# An antibody Fv against a bacterial killer suppression protein

The target was a bacterial protein known as system killer suppression protein. Its site was a largely helical surface, with a neighbouring strand and a short loop.

Target sequence: MDINFATQKLTKIFNSEKLLRKEYGSENVRIIIRRMMVLRAAPTLEDVSHRPPERRHELKRARKGKFTVDLKQPYRLIFKPNHKPLPKKDDGGIDIKRVTAITILGVEDYH

Starting binder: VH: QVQLQHSGGGLEQPGGSLRISCAASGFDFDDSAFSWVRQAPGKGLQWVSTIFIRFNVLHYADSVRGRFTVSRDTSKNMVYLQMNSLRVEDTALYYCVKSDDYLDFWGQGTLVTVSS VL: DIQMTQSPATLSVSPGETVTLSCRASQSVEDEVAWYRHKAGQAPMILVSGASTRASGAPARFSGSGYGTEFTLTITSLQSEDFAVYYCLQDYSHPLTFGQGTKVEVK

Predicted starting complex, target first:
């Protein structure tokens, strides 16, 4: 998929293994790069596995429309589709078969 | 020691095409970002394009979007600027800049002249 | 797009003087500003990054300050190589934008 970032600062950090290590630590940097390679290689969001190790899923309520993949617990990589208009199914849900571009929002702690 | 070596450049007609190149050495190419910055005769500095190497994230100035393409060859540590549909106003000295921490390391530039 | 406006456009000074150059952003860029010296026939040289951090290899006579929209570069005891054009840059967001430049020339 095509990948952009929410901010210039985030773009700089994620495109440098050195800065990723400084920001998130050595173990997470390897996992982040691996997840980023999976996201980049996947043709659509559907092609990113909902099973381990990625466990791709959509967030709920106020964060509906945002997606995560697992990092080292308790952390997750959070992103959203980058389409205007958003590809939607007939029920109004996001059609992940048609998501070909995403925006990385960052790394978050998850419970 | 960071080294940025320019190649390409020269004279072209309006509507023509030209590719300019930047060979990088002395640092981790894959962890880097590169920008093209130009200076037209008698003008200031103008940012043209940026490429972040690791995930191929590309940005363009509006004045060149759709005409110029920035790219990389990670096997050769090369950054390219493909300039299509050239205009007289694209005449400038073009700098390759290592830009992962501001625009901190500059090449010596290559001249591109667009005139009929 | 974020506009960077430099002042003055030209400054006529004698060697050994202290000068202050100004740069104003059209919206907040936090501290994401760098300063460059550009001598004719040479590539630009970074002097300051992050508004106030002197770049490696930049002479100690250069100092920067600012946050948000207002930024300054101070040059103490001007040397002959300091008669040049100076640019500010915002690296807060794309497109990256330079100020129009301040020419520092000998009086």
């Amino acid at each position: 998929m095509d990948i952009n970032f929410a901010t210039q600062k985030l773009t700089k950090i994620f495109n440098s293994e050195k800065l990723l290590r400084k920001e998130y630590g050595s173990e997470n940097v390897r996992i982040i790069i691996r997840r980023m390679m999976v996201l980049r290689a996947a043709p659509t969001l559907e092609d990113v596995s909902h099973r381990p190790p990625e466990r791709r899923h959509e967030l709920k309520r106020a964060r509906k429309g945002k997606f995560t993949v697992d990092l080292k617990q308790p952390y997750r990589l959070i992103f959203k589709p980058n389409h205007k208009p958003l590809p939607k199914k007939d029920d109004g849900g996001i059609d992940i078969k048609r998501v070909t571009a995403i925006t990385i929002l960052g790394v978050e702690d998850y419970h | 020691q960071v080294q940025l070596q320019h190649s390409g450049g020269g004279l072209e007609q309006p509507g023509g095409s030209l590719r300019i190149s930047c060979a990088a050495s002395g640092f981790d190419f894959d962890d880097s970002a590169f920008s093209w910055v130009r200076q037209a005769p008698g003008k200031g500095l103008q940012w043209v394009s940026t490429i972040f190497i690791r995930f191929n994230v590309l940005h363009y100035a509006d004045s060149v979007r759709g005409r110029f393409t920035v790219s990389r060859d990670t096997s050769k540590n090369m950054v390219y600027l493909q300039m299509n549909s050239l205009r007289v106003e694209d005449t400038a000295l073009y700098y390759c800049v290592k830009s992962d921490d501001y625009l901190d390391f500059w090449g010596q530039g290559t001249l591109v002249t667009v005139s009929s | 797009d974020i506009q960077m406006t430099q002042s003055p456009a030209t400054l006529s000074v004698s060697p050994g003087e202290t000068v202050t150059l100004s740069c104003r952003a059209s919206q907040s860029v936090e501290d994401e500003v760098a300063w460059y010296r550009h001598k004719a026939g040479q590539a630009p040289m970074i002097l300051v990054s992050g508004a106030s951090t002197r770049a490696s290899g930049a002479p100690a006579r250069f100092s920067g300050s600012g946050y948000g929209t207002e930024f300054t570069l101070t040059i103490t005891s001007l040397q002959s190589e300091d008669f040049a054009v100076y640019y500010c840059l915002q690296d807060y967001s794309h497109p990256l934008t330079f100020g129009q430049g301040t020419k520092v020339e000998v009086k």

Binder residues carry the prefix H: (heavy chain) or L: (light chain), and target residues carry none. Numbering is sequential along each chain. All structures and outcomes came from computational prediction, and none was measured.

## Mutant 1

This mutant changed H:phenylalanine 55 to glutamate, H:valine 57 to isoleucine and L:histidine 94 to asparagine; predicted binding was greatly diminished. No reliable pose emerged. In CDR-H2, H:Phe55 had rested against Phe14, Asn15 and Met36, and H:Val57 against Phe5, while L:His94 had hydrogen-bonded to Gln8. Placing a charge in that largely nonpolar patch was a plausible cause.

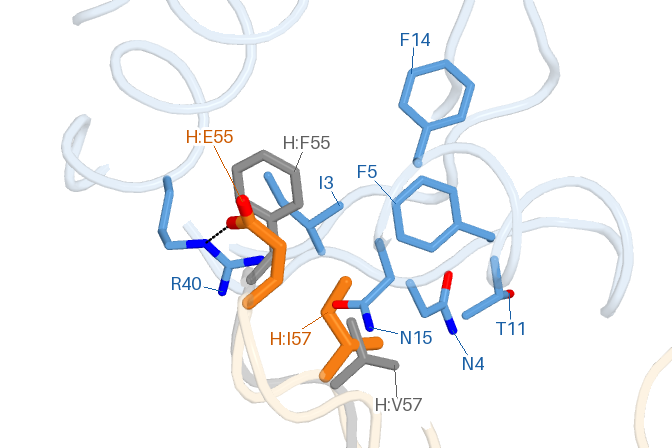
H:Phe55 to glutamate and H:Val57 to isoleucine near Phe5, Phe14 and Asn15, with old side chains gray, new ones orange and target residues blue. Each close-up shows one of several predicted models, with close polar atoms joined by dashes; a bond that most other predictions lack is treated as absent in the text.

## Mutant 2

When H:phenylalanine 52 to histidine, L:tyrosine 92 to histidine and L:histidine 94 to glutamine were introduced, predicted binding held steady. The smaller ring at H:52 kept Thr11 and Asn15 but lost Lys12. In CDR-L3, L:Gln94 preserved the hydrogen bond to Gln8, which L:92 still only grazed. The starting sequence remained the working design.

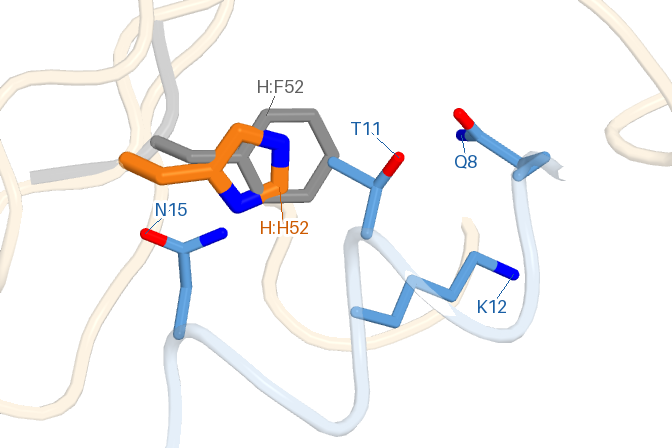
H:Phe52 to histidine beside Thr11, Lys12 and Asn15.

## Mutant 3

Changing H:aspartate 30 to glutamine, H:asparagine 56 to glycine and L:leucine 96 to tyrosine gave worse predicted binding. All three positions had been marginal contacts. L:Tyr96 gained a hydrogen bond to Gln8 as L:Asp91 lost its own, suggesting competition. H:Phe55 lost its backbone bond to Asn15, and new salt bridges to Lys12 apparently did not compensate.

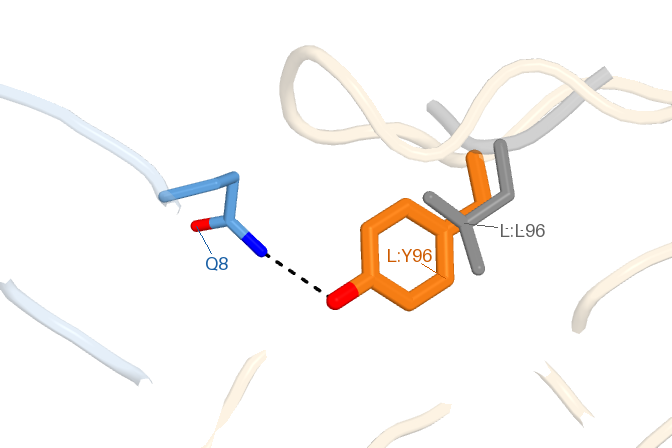
L:Leu96 to tyrosine beside Gln8.

## Mutant 4

On this prediction, H:aspartate 31 to leucine, H:valine 57 to threonine and L:tyrosine 92 to histidine made binding much weaker. The complex had no dependable pose. In CDR-H1, H:Asp31 had hydrogen-bonded to Ser16 and the backbone of Glu17 and Lys18, a polar setting that probably suited leucine poorly. Threonine also put a hydroxyl where valine had met Phe5.

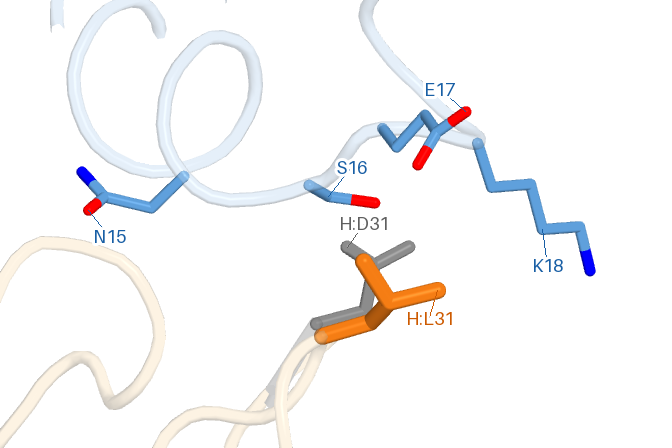
H:Asp31 to leucine, overlaid on the earlier pose near Ser16, Glu17 and Lys18.

## Mutant 5

The variant with H:aspartate 31 to serine and H:phenylalanine 55 to glutamine showed a large predicted loss in affinity. Its placement was uncertain. Glutamine carried no charge, so losing the ring against Phe14 and Met36 may have been enough, although the carboxylate at H:31 went too.

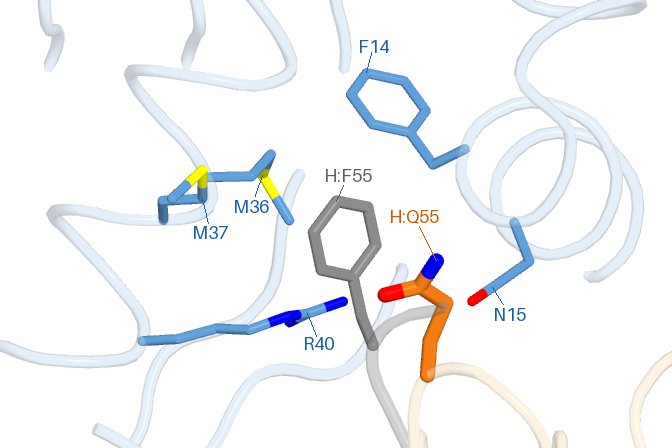
H:Phe55 to glutamine near Phe14, Asn15 and Met36.

## Mutant 6

With H:aspartate 30 to isoleucine and H:aspartate 31 to serine, the binder was predicted to outperform the working design, and replaced it. H:Ile30 still only brushed Asn15. H:Ser31 gave up the aspartate's hydrogen bonds but also removed a negative charge near Glu17. The backbones of H:Ser31, H:Ser32, H:Ile53 and H:Arg54 now bonded to Asn15, while H:Phe55 let go of it. Reduced repulsion and this new network plausibly explained the gain.

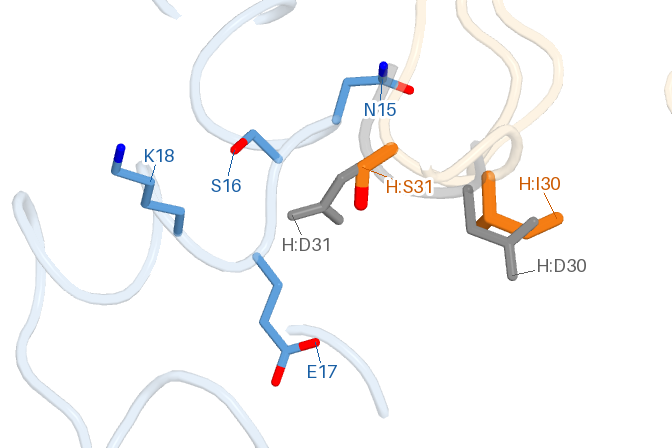
H:Asp31 to serine and H:Asp30 to isoleucine near Asn15, Ser16 and Glu17.

## Mutant 7

This mutant changed H:phenylalanine 52 to tyrosine and H:arginine 54 to leucine; predicted binding was sharply diminished. Tyrosine added a hydrogen bond to Gln8, but leucine made only glancing contacts where arginine had packed against and bonded to Asn15. H:Ser31, H:Ser32 and H:Ile53 also lost Asn15, suggesting that these bonds depended on one another.

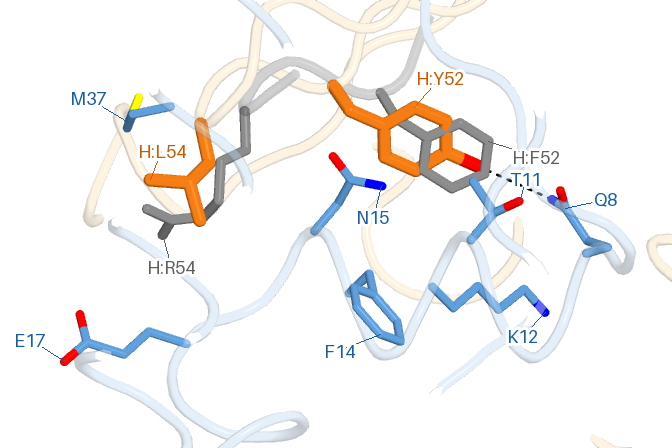
H:Phe52 to tyrosine and H:Arg54 to leucine near Gln8, Asn15 and Glu17.

## Mutant 8

When H:isoleucine 53 to proline and H:valine 57 to leucine were introduced, predicted binding declined steeply. Proline, which has no backbone NH, touched Asn15 without bonding to it, and H:Ser31, H:Ser32 and H:Arg54 lost bonds there too. H:Leu57 kept Phe5 and reached Ile3, but that apparently counted for less.

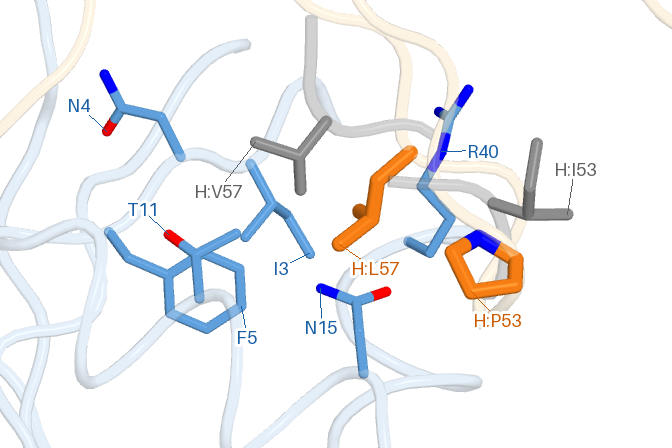
H:Val57 to leucine and H:Ile53 to proline near Ile3, Phe5 and Asn15.

## Mutant 9

Changing H:serine 32 to asparagine and H:arginine 54 to phenylalanine gave far worse predicted binding. No trustworthy pose remained. Both old residues had bonded to Asn15, and a rigid ring may have fitted poorly in place of arginine's flexible, charged chain.

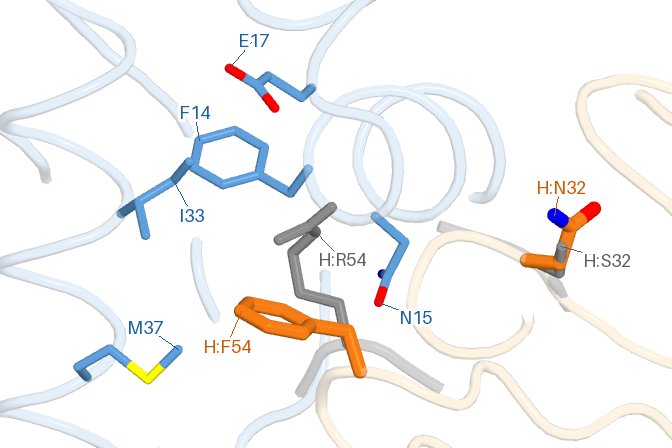
H:Arg54 to phenylalanine and H:Ser32 to asparagine near Asn15 and Glu17.

## Mutant 10

On this prediction, H:serine 32 to arginine and H:isoleucine 53 to arginine made binding much weaker. The binder found no settled position. Both positions had held Asn15 through their backbones, and two long, charged side chains may have distorted the loops.

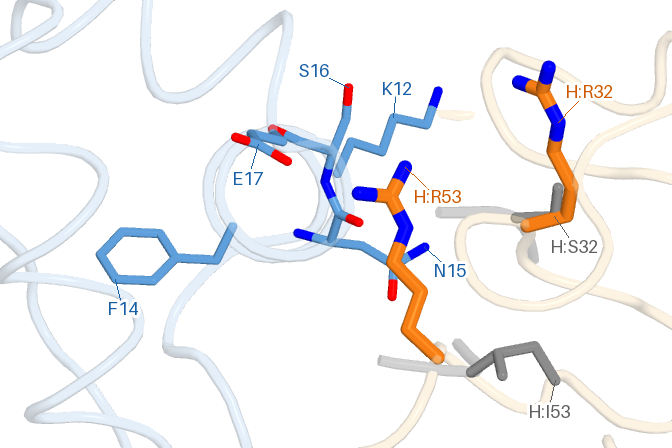
H:Ile53 and H:Ser32 to arginine, overlaid on the earlier pose near Asn15 and Ser16.

## Mutant 11

The variant with H:arginine 54 to serine and H:asparagine 56 to glutamine showed a large predicted loss in affinity. Its pose was unreliable. H:Asn56 had only skimmed Arg40, so the likelier cause was serine, too short to reproduce arginine's packing against Asn15.

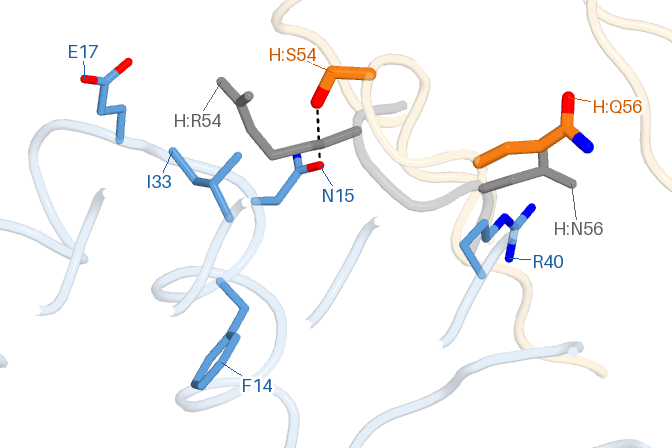
H:Arg54 to serine and H:Asn56 to glutamine near Asn15 and Arg40.

## Mutant 12

With H:aspartate 100 to proline and L:tyrosine 92 to phenylalanine, the binder was predicted to underperform the working design by a wide margin. Both positions were peripheral before and after, so their own contacts explained little. Elsewhere, the light chain gained contacts with Lys12 while H:Ser31, H:Ile53 and H:Arg54 lost backbone bonds to Asn15. Proline in CDR-H3 may have shifted the fit.

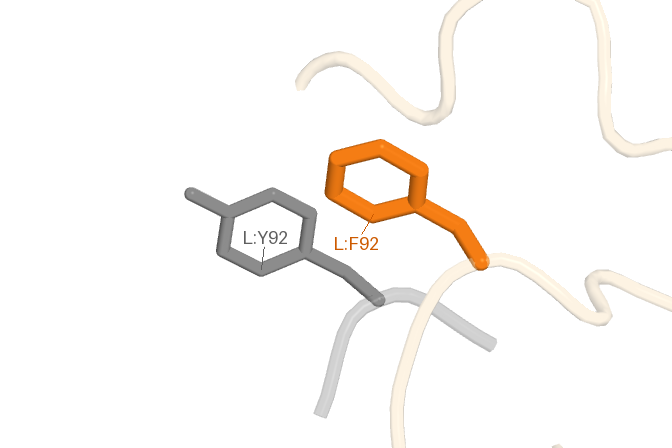
L:Tyr92 to phenylalanine, with no target residue close enough to draw.

## Mutant 13

This mutant changed H:isoleucine 30 to histidine, H:phenylalanine 55 to histidine and L:aspartate 91 to histidine; predicted binding was greatly diminished. No convincing pose formed. H:Ile30 had contributed little direct contact, but the other changes put a polar ring where Phe14 and Met36 had been met, and removed the carboxylate serving Gln8 and Lys12. Either could have been costly.

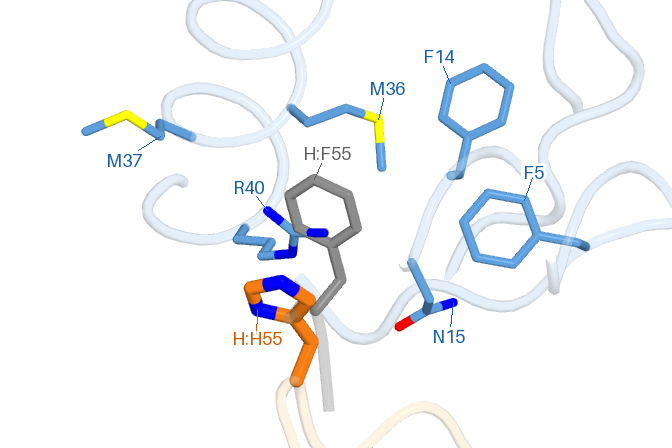
H:Phe55 to histidine near Phe14 and Met36.

## Mutant 14

When H:arginine 54 to serine and L:histidine 94 to asparagine were introduced, predicted binding declined sharply. The pose was again uncertain. Asparagine may have been too short to reach Gln8, which histidine and glutamine had both bonded. Every replacement of H:Arg54 had also accompanied a large drop, though always alongside another change.

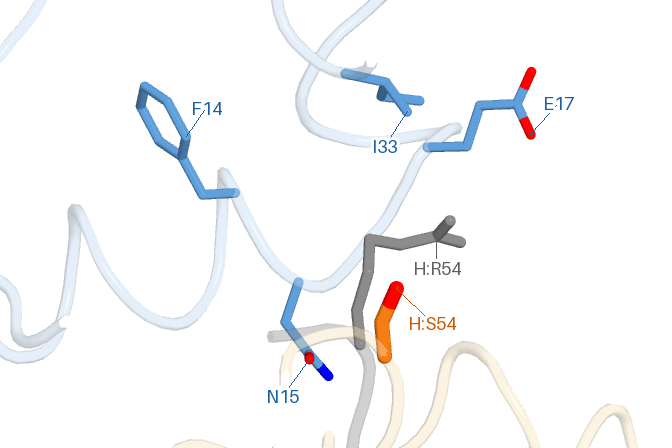
H:Arg54 to serine, overlaid on the earlier pose near Asn15 and Glu17.

## Mutant 15

Changing H:serine 32 to asparagine and H:phenylalanine 55 to tryptophan gave better predicted binding, and this became the working design. H:Asn32 kept the backbone bond to Asn15. The larger indole retained Phe14 and Met36, added Phe5 and Met37, and hydrogen-bonded to the Phe14 backbone. H:Asp101 and L:Glu32 also formed salt bridges with Lys12. Fuller coverage of the nonpolar patch was a likely reason, though tryptophan was not tested alone.

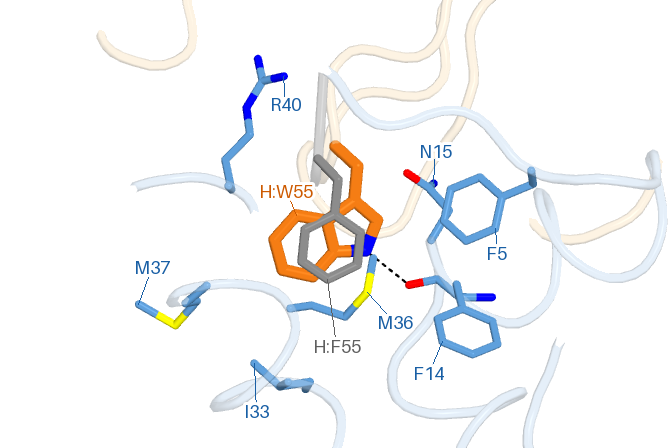
H:Phe55 to tryptophan among Phe5, Phe14, Met36 and Met37.

## Mutant 16

On this prediction, H:phenylalanine 52 to asparagine and H:tryptophan 55 to phenylalanine made binding much weaker. No reliable pose survived. Phenylalanine had served at H:55 before, so suspicion fell on losing the H:52 ring over Thr11, Lys12 and Asn15, perhaps compounded by losing the indole.

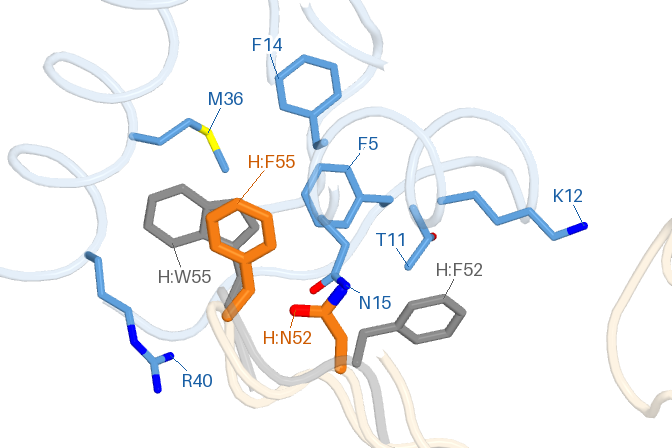
H:Trp55 to phenylalanine and H:Phe52 to asparagine, overlaid on the earlier pose near Thr11, Phe14 and Met36.

## Mutant 17

The variant with H:aspartate 100 to glutamate, H:tyrosine 102 to phenylalanine and H:leucine 103 to proline showed a predicted gain in affinity, and was kept. Aspartate had only brushed Ser16 and Leu19, whereas the longer glutamate hydrogen-bonded to Ser16 and packed against it and Lys18. H:Ser31 gained contacts with Ser16 and the Glu17 backbone, although H:Asp28 came near Glu17's like charge. The other two CDR-H3 positions made no steady contact, but may have shaped the loop.

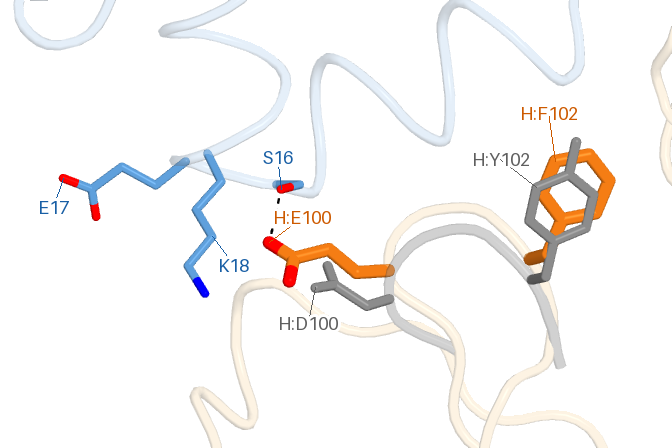
H:Asp100 to glutamate and H:Tyr102 to phenylalanine, shown with Ser16, Glu17 and Lys18.

## What the target wanted

Mutant 17, which also carried the changes of mutants 6 and 15, was the best design. Its predicted binding was far better than the start's, and its interface was modelled with confidence.

Final binder: VH: QVQLQHSGGGLEQPGGSLRISCAASGFDFISNAFSWVRQAPGKGLQWVSTIFIRWNVLHYADSVRGRFTVSRDTSKNMVYLQMNSLRVEDTALYYCVKSEDFPDFWGQGTLVTVSS VL: DIQMTQSPATLSVSPGETVTLSCRASQSVEDEVAWYRHKAGQAPMILVSGASTRASGAPARFSGSGYGTEFTLTITSLQSEDFAVYYCLQDYSHPLTFGQGTKVEVK

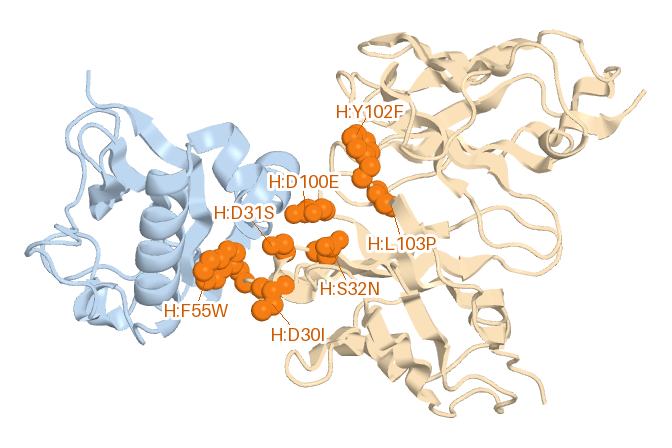
The final complex, with the target pale blue, the binder pale orange and side chains that differ from the start as orange spheres.

The predictions favored a backbone cradle for Asn15, formed by H:Ser31, H:Asn32, H:Ile53 and H:Arg54, with arginine retained at H:54. They favored a large hydrophobic aromatic at H:55, where tryptophan covered Phe5, Phe14, Ile33, Met36 and Met37, supported by a ring at H:52 and valine at H:57. On the polar side, they favored glutamate at H:100 for Ser16, carboxylates at H:101, L:32 and L:91 around Lys12, and a hydrogen-bonding side chain at L:94 for Gln8.

They argued against small or strongly polar residues at H:55, leucine at H:31, and proline at H:53 or H:100, although each of these lessons rested on combined changes. Extra contacts with Gln8 or Lys12 never made up for lost bonds to Asn15.